Substitutions in a nanobody against a Halodesulfovibrio DUF2442 protein

The starting design is a 115-residue nanobody that sits against a DUF2442 domain-containing protein from Halodesulfovibrio, using its CDR loops and one framework face. All structures, and the effects of every sequence change, are computed rather than measured.

Target: MEQVHQQKAAKMPPFTKYTYSREGIDCVLFFDEKRKWRITINGITPDAKFKKPDTCLEELVANEVMTAWGVGSEILALVPIELDLWERHKA

Starting nanobody: EVQLVESGGGLVQTGDSLRLSCAASGSNKPLLVEAWFRQAPGKQRELVARVYRNGRKSYADFAKVRFTISRDTAKQTVYLQMSSLRPEDTAVYYCAVLDPDGLYWGQGTQVTVSS

In silico complex, binder last:
């Protein structure tokens, strides 16, 4: 079975996943199969999707939207929003 | 290991101002997030304000107008300036910091606002 990867590789961002883990905090920021950025914090993934990873962090973490999904404010308030603090993963 | 000491709490009257301080010591790494929380008797601890390494600040709704978080990097100290205090602000105030090694909490400072 032949795979068609060349055209999709040209549309991929250079990094498709960022992770941040510390005691009590386990976060995965990822580019999904529909080419949108989403975040999972401690196993919770809201339905919200974004075109850019920094917008995802700003809206869901910094603006506290994630609390409506059950992530406690003590966990959420201490998740960093600068991408250079996260471990990057290539496509 | 980071140690945090809060100070500046006390008994004040409605309408007064207070400045809380949280001095961090024992850290040789940059602080990534610094925050103030508060807990009133019988209630869950709640966020008051936070500041990120890049300087972005955010506040709980009750704090947006009356409280200001700030940081003095040279002193490794974070402040909470509280103005127009109300009896419902009565709580133990805790600072919290995140560095690359972990999450640290202070022991808290009592703020009591009388009517």
């Amino acid at each position: 079975m032949e795979q068609v990867h060349q055209q999709k590789a040209a549309k991929m961002p250079p990094f498709t996943k960022y992770t941040y883990s510390r005691e009590g905090i386990d976060c995965v920021l990822f580019f999904d199969e529909k080419r949108k950025w989403r975040i999972t914090i401690n196993g919770i993934t809201p339905d919200a999707k974004f075109k850019k990873p920094d917008t995802c962090l700003e809206e869901l973490v910094a603006n506290e939207v994630m609390t409506a999904w059950g992530v406690g404010s003590e966990i959420l308030a201490l998740v960093p929003i600068e991408l250079d603090l996260w471990e990057r993963h290539k496509a | 290991e980071v140690q945090l000491v809060e100070s500046g709490g006390g008994l004040v009257q409605t309408g007064d101002s207070l400045r809380l301080s949280c001095a961090a010591s024992g850290s040789n790494k940059p602080l990534l997030v610094e925050a103030w929380f508060r807990q009133a008797p019988g209630k869950q601890r709640e966020l008051v304000a936070r500041v990120y390494r890049n300087g972005r600040k955010s506040y709980a709704d009750f704090a947006k107008v009356r409280f200001t978080i700030s940081r003095d990097t040279a002193k490794q100290t974070v402040y909470l300036q509280m103005s127009s205090l109300r009896p419902e602000d009565t709580a133990v105030y805790y600072c919290a910091v995140l560095d690359p090694d972990g999450l640290y909490w202070g022991q808290g400072t009592q703020v009591t606002v009388s009517s």

Numbering runs sequentially along each chain, not by an antibody scheme. Binder framework residues F37, R45 and W105 meet the target helix around E74. CDR2 lies across target V61, I81 and E82, CDR1 touches target L85, and CDR3 reaches target L78 and R22. Each variant is compared with the parent sequence, the best design so far. Substitutions are always in the binder.

1. R53F/L98R/L103K replaces a CDR2 arginine that pairs with target E82 and D84, and two CDR3 leucines that pack on target L78. Predicted binding comes out far weaker than for the parent sequence. No reliable pose emerges. Putting two charges beside a hydrophobic side chain is a plausible cause, though the substitutions cannot be separated.

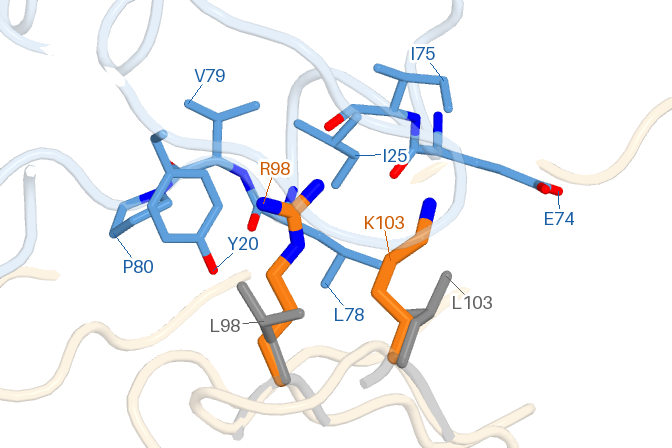
L98R and L103K overlaid on the parent pose near target I25, L78 and P80, with old side chains gray, new ones orange and target residues blue. Dashes in these pictures mark polar contacts in a single prediction; a bond that most other predictions lack is treated as absent in the text.

2. L103G removes just one of the side chains resting on target L78. As a result, predicted affinity decreases. The complex is too uncertain to read, but glycine offers no side chain for packing and probably loosens the loop.

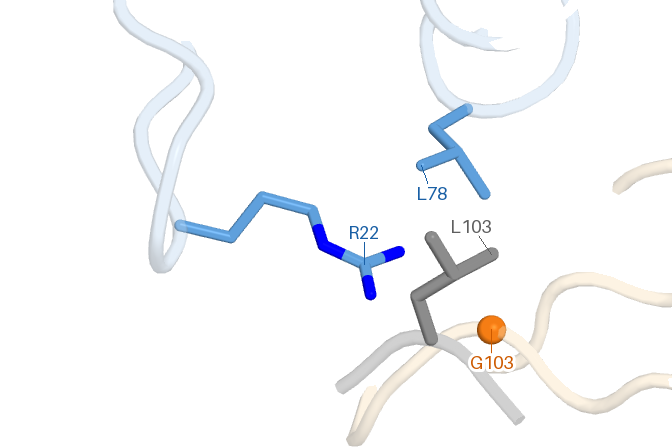
L103G with target R22 and L78.

3. D99M changes a CDR3 aspartate that has no consistent target contact. According to the prediction, the binder holds the target better, and M99 is carried forward. It only grazes target Y20, so the effect is probably indirect. Binder R50 gives up its salt bridge to target E64 and gains hydrogen bonds to the backbone of target L60 and A77.

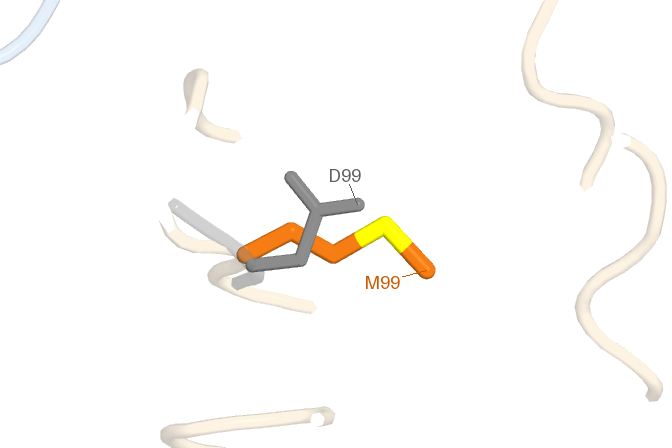
D99M, with no target residue close enough to draw.

4. R53Y/R56K/S58N alters three CDR2 residues. R53 pairs with target E82 and D84, R56 pairs with target E58, and S58 hydrogen-bonds to the backbone of target V61. The computed verdict is much worse binding. With no dependable pose, the loss cannot be traced to a particular contact.

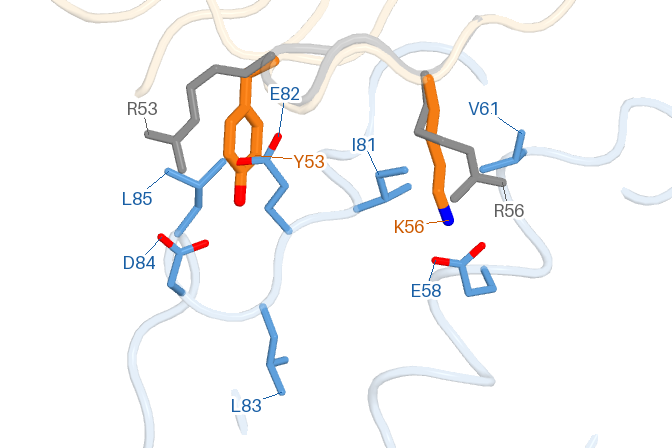
R53Y and R56K overlaid on the parent pose near target E58, E82, D84 and L85.

5. L32D/S58N changes the CDR1 leucine that packs on target L85 and the serine bonded to target V61. The predicted outcome is a gain in binding, and both enter the parent sequence. D32 keeps the L85 contact while adding a hydrogen bond to target Y20 and a salt bridge to target R22. N58 does what the serine did, and binder L98 now packs on target R22 and I25. The new charge pair is an attractive explanation, though it is not tested alone.

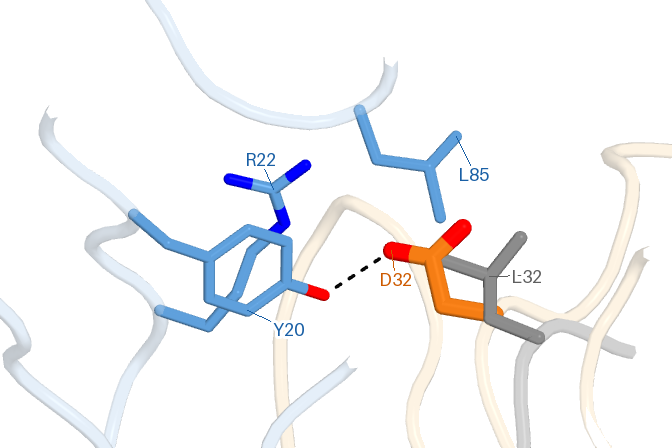
L32D with target Y20, R22 and L85.

6. R50F/Y52Q/P100I replaces the arginine bonded to the backbone of target L60, V61 and A77, the tyrosine on target I81, and the proline whose backbone bonds to target R22. Modelled binding comes out far weaker, and the binder finds no settled position. Phenylalanine cannot donate the arginine's hydrogen bonds, which may account for part of the loss.

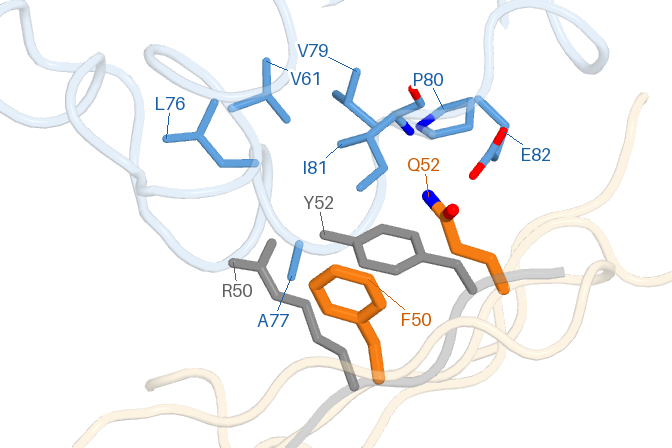
R50F and Y52Q with target V61, A77, P80 and I81.

7. N54S/R56K/D101S changes an asparagine bonded to target E82, the arginine that pairs with target E58 and packs on target V61 and I81, and an aspartate skimming target R22 and E23. Predicted affinity decreases. S54 preserves the E82 bonds, and K56 keeps the salt bridge but leaves V61. Binder P100 also loses its bond to target R22. Lysine may supply the charge without arginine's broad packing surface.

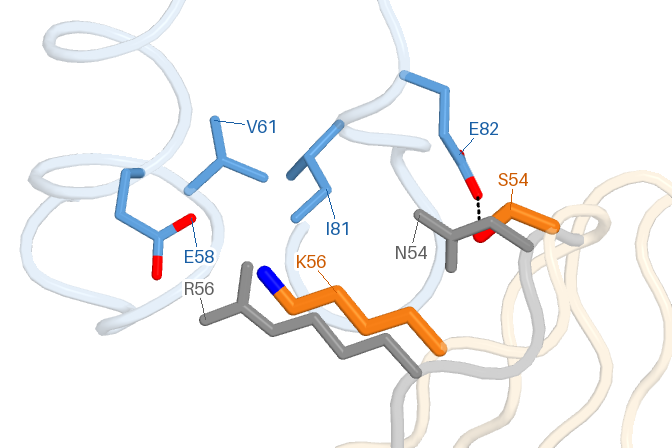
R56K and N54S with target E58, V61, I81 and E82.

8. N54S/R56K repeats the changes facing target E82 and E58, leaving binder D101 in place. The prediction makes this binder far worse than the parent at holding the target. K56 again misses target V61, S54 lacks the backbone bond to E82, and binder R50 shifts from the target's V61 backbone to A62. The comparison suggests that D101S softened the previous loss.

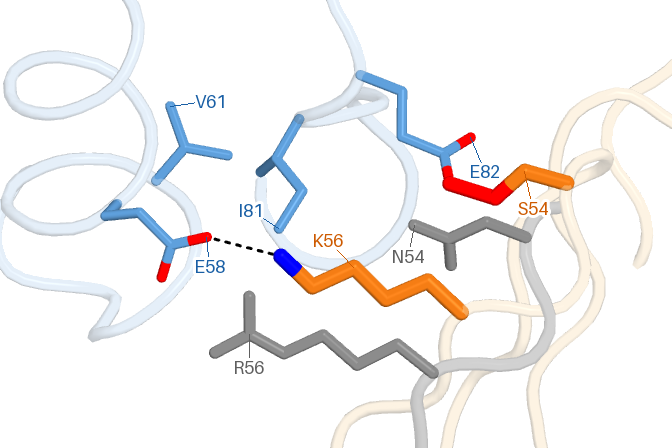
R56K and N54S beside target E58, V61, I81 and E82.

9. P100R replaces the CDR3 proline whose backbone bonds to target R22. The computed verdict is much poorer binding. The bond survives, but the new positive charge lies close to R22, and binder A96 and L98 lose their packing on target L78 and P80, respectively. Repulsion in this particular arrangement of the loop may be responsible.

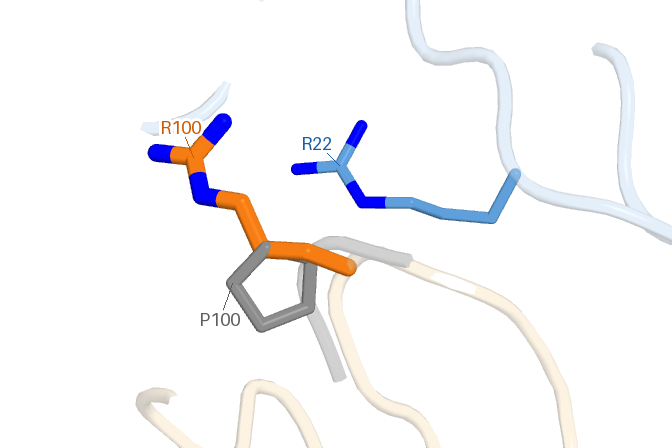
P100R with target R22.

10. R50L/R53M/M99W changes the arginine bonded to the target backbone, the arginine packed on target L85, and a methionine that brushes target R22. The predicted outcome is a large loss of binding. No trustworthy pose remains. As with phenylalanine, leucine at position 50 leaves the target's backbone carbonyls without their donor, a likely contributor.

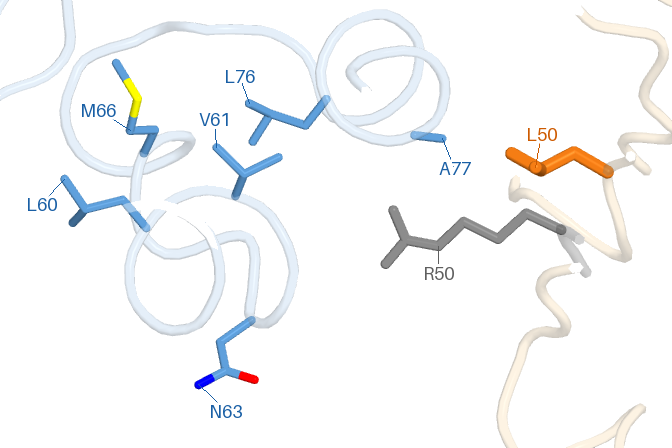
R50L with target L60, V61, N63 and A77.

11. V33L/A96S/G102N alters two small residues packed on target L78, with V33 also touching target P80, and a glycine near target R22 and E23. Binding is predicted to be far weaker than for the parent. The pose is unresolved, so I can only suspect that the surface around L78 dislikes extra bulk or a hydroxyl.

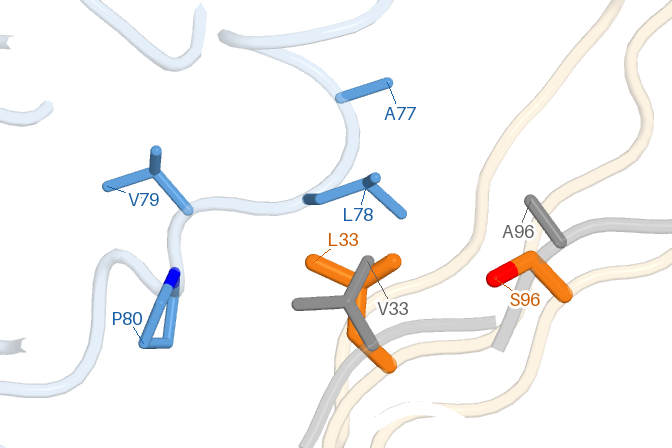
V33L and A96S with target A77, L78, V79 and P80.

12. E34A/N54S/P100R combines a change at a glutamate lacking stable target contacts with changes at the residues bonded to target E82 and R22. Predicted affinity increases, and all three are kept. A34 makes no lasting contact, S54 retains the E82 bonds, and R100 retains the backbone bond without the close approach of like charges seen in variant 9. Since the other two substitutions have appeared in losing variants, E34A may let the loops settle differently, but the contacts do not explain the gain.

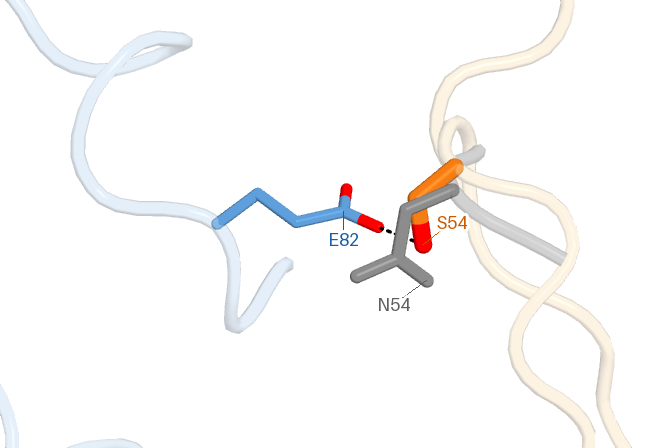
N54S with target E82.

13. Y52V/R56K/G102R changes the tyrosine on target I81, the arginine paired with target E58, and the glycine beside target R22 and E23. According to the prediction, the binder holds the target far less well. V52 still reaches I81 and R102 packs on E23, but K56 makes no salt bridge, and binder R50 loses its bonds to target L60 and V61. Shortening two CDR2 side chains probably unseats the loop.

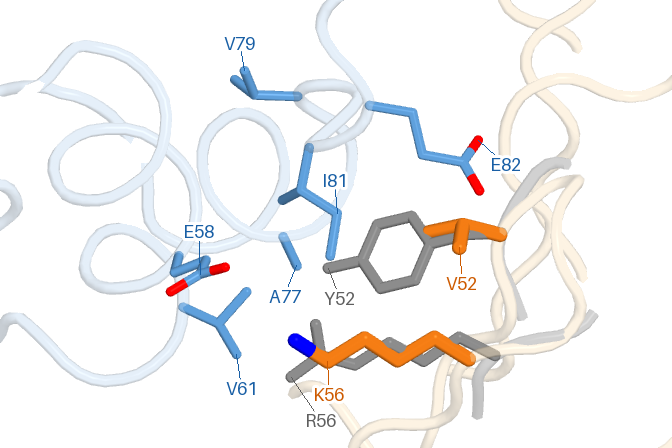
Y52V and R56K with target E58, V61, I81 and E82.

14. D32H/M99L/D101S replaces the aspartate bonded to target Y20 and R22, along with two CDR3 residues at the fringe of the interface. The modelled verdict is much worse binding. H32 bonds to target E82 instead, while L99 and S101 make no persistent contact. Losing the link to Y20 and R22 seems the likeliest cause.

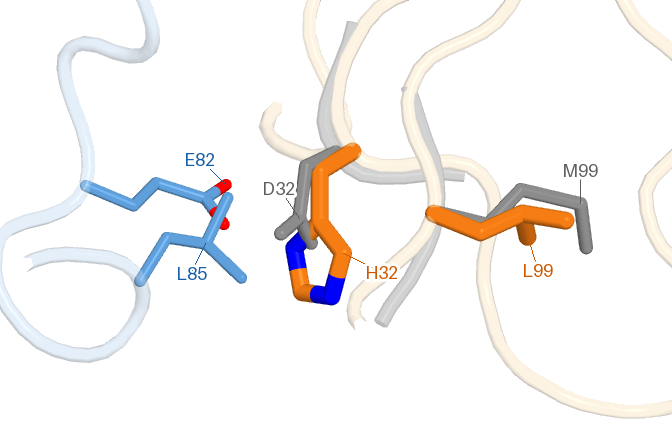
D32H and M99L near target E82 and L85, with the old binder overlaid on the new pose.

15. Y52W/R53Y/D101S changes the residues packed on target I81 and L85, and the aspartate near target R22 and E23. The predicted outcome is a gain in binding, and this becomes the parent sequence. W52 spreads across target V61, P80 and I81 and hydrogen-bonds to the backbone of target V79. Y53 keeps the arginine's contacts, and S101 only skims E23. The indole, a broad hydrophobic surface carrying a hydrogen-bond donor, is the probable source of the gain, although three changes arrive together.

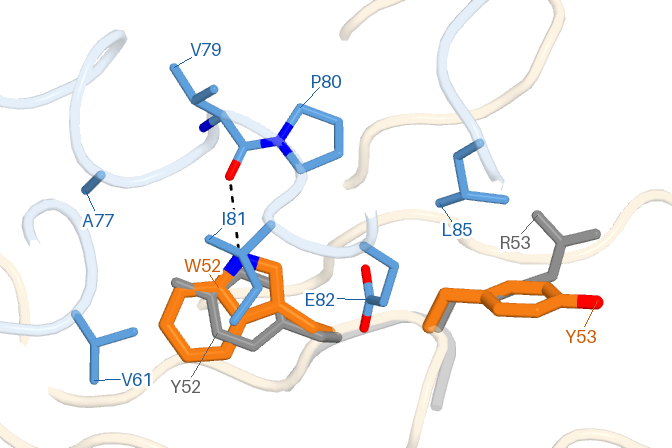
Y52W and R53Y with target V61, V79, P80, I81 and L85.

16. R56I/L98D replaces the arginine paired with target E58 and the leucine nestled among target Y20, R22, I25 and P80. Computed binding comes out far weaker. I56 packs on target I81 but cannot pair with E58. D98 gains a hydrogen bond to Y20 and a salt bridge to R22, yet gives up I25 and P80. The new polar contacts apparently do not repay what the two positions lose.

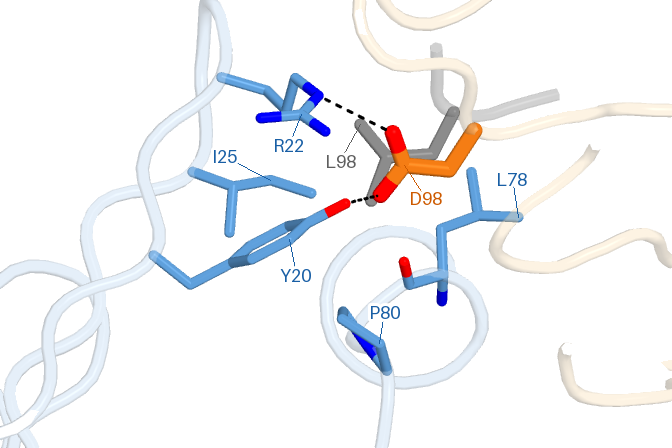
L98D with target Y20, R22, I25, L78 and P80.

17. M99D restores the original aspartate where methionine lightly touches target Y20 and R22. Predicted affinity holds about level, and the parent keeps M99. Aspartate makes the same glancing contacts, so the earlier benefit of methionine seems to depend on the surrounding sequence.

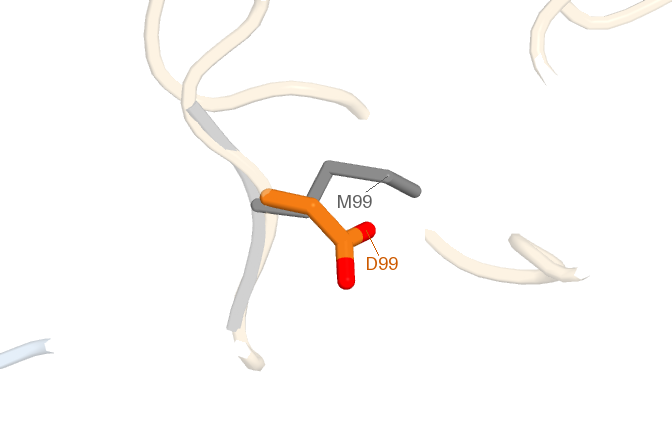
M99D, with no target residue near enough to draw.

18. G102R puts a long side chain where glycine just brushes target R22 and E23. The prediction makes the binder no better or worse at holding the target, so G102 stays. R102 packs on E23 without forming a salt bridge, and binder N58 and D61 gain bonds to target N63. This edge position appears to have room to spare.

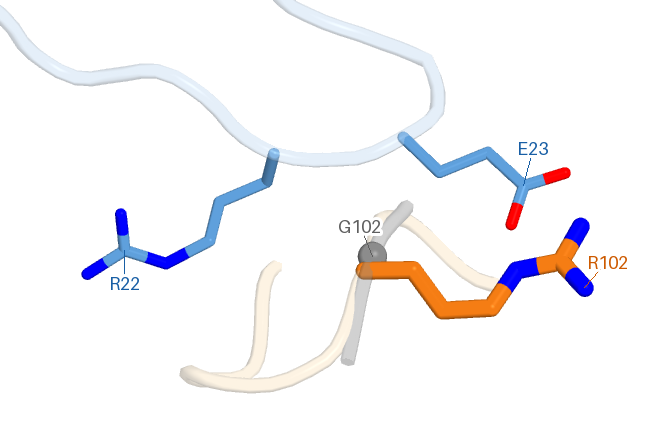
G102R with target R22 and E23.

19. W52V shrinks the residue that covers target V61, P80 and I81 and bonds to target V79. The computed verdict is a severe drop in binding. V52 touches only target I81 and E82, and binder R50 loses its bonds to target L60 and V61, as in variant 13. The large ring probably both packs on the target and holds R50 in place.

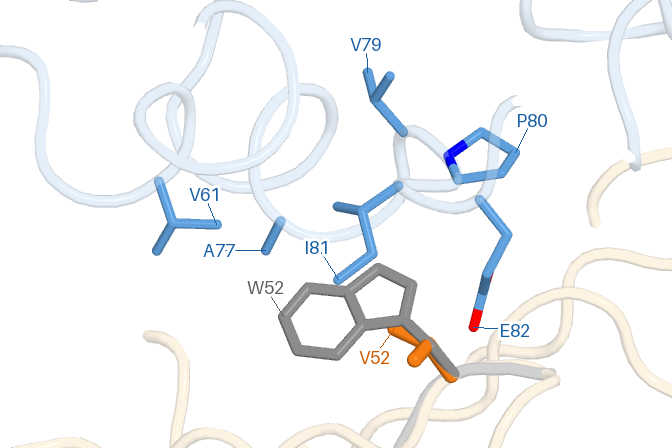
W52V with target V61, V79, P80, I81 and E82.

The best design is variant 15, which carries L32D/E34A/Y52W/R53Y/N54S/S58N/D99M/P100R/D101S. It has a confidently modelled interface and is predicted to bind far better than the starting design.

Final nanobody: EVQLVESGGGLVQTGDSLRLSCAASGSNKPLDVAAWFRQAPGKQRELVARVWYSGRKNYADFAKVRFTISRDTAKQTVYLQMSSLRPEDTAVYYCAVLMRSGLYWGQGTQVTVSS

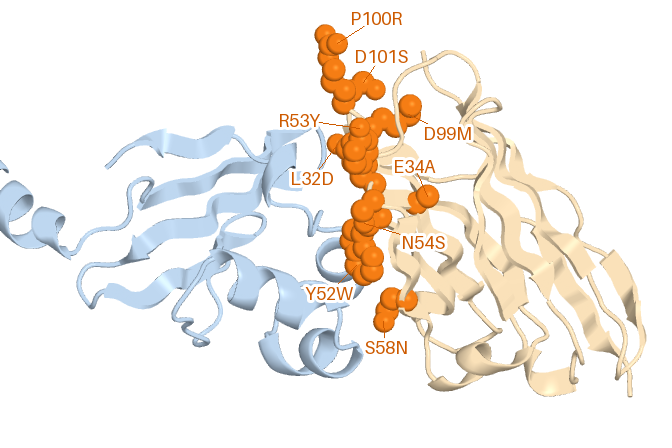
The final complex, with the target pale blue, the binder pale orange and the side chains that differ from the start as orange spheres.

For this target, the predictions favor a large aromatic at binder position 52, with tryptophan covering target V61, P80 and I81, beside an R50 that donates hydrogen bonds to the target backbone. They favor nonpolar residues at binder 33, 96, 98 and 103 over target I25, L78 and P80, an aspartate at binder 32 facing target Y20 and R22, and an arginine at binder 56 facing target E58. The framework contacts around target E74 persist but are never varied.

Binder positions 99 and 102 tolerate the swaps tried in the final background, while arginine at 100 fares well only alongside E34A/N54S. The changes to avoid are valine at 52 and glycine at 103, each unfavorable on its own. Replacing R50, R56 or D32, or putting a charge at 98, also accompanies a predicted loss every time, though always together with other substitutions.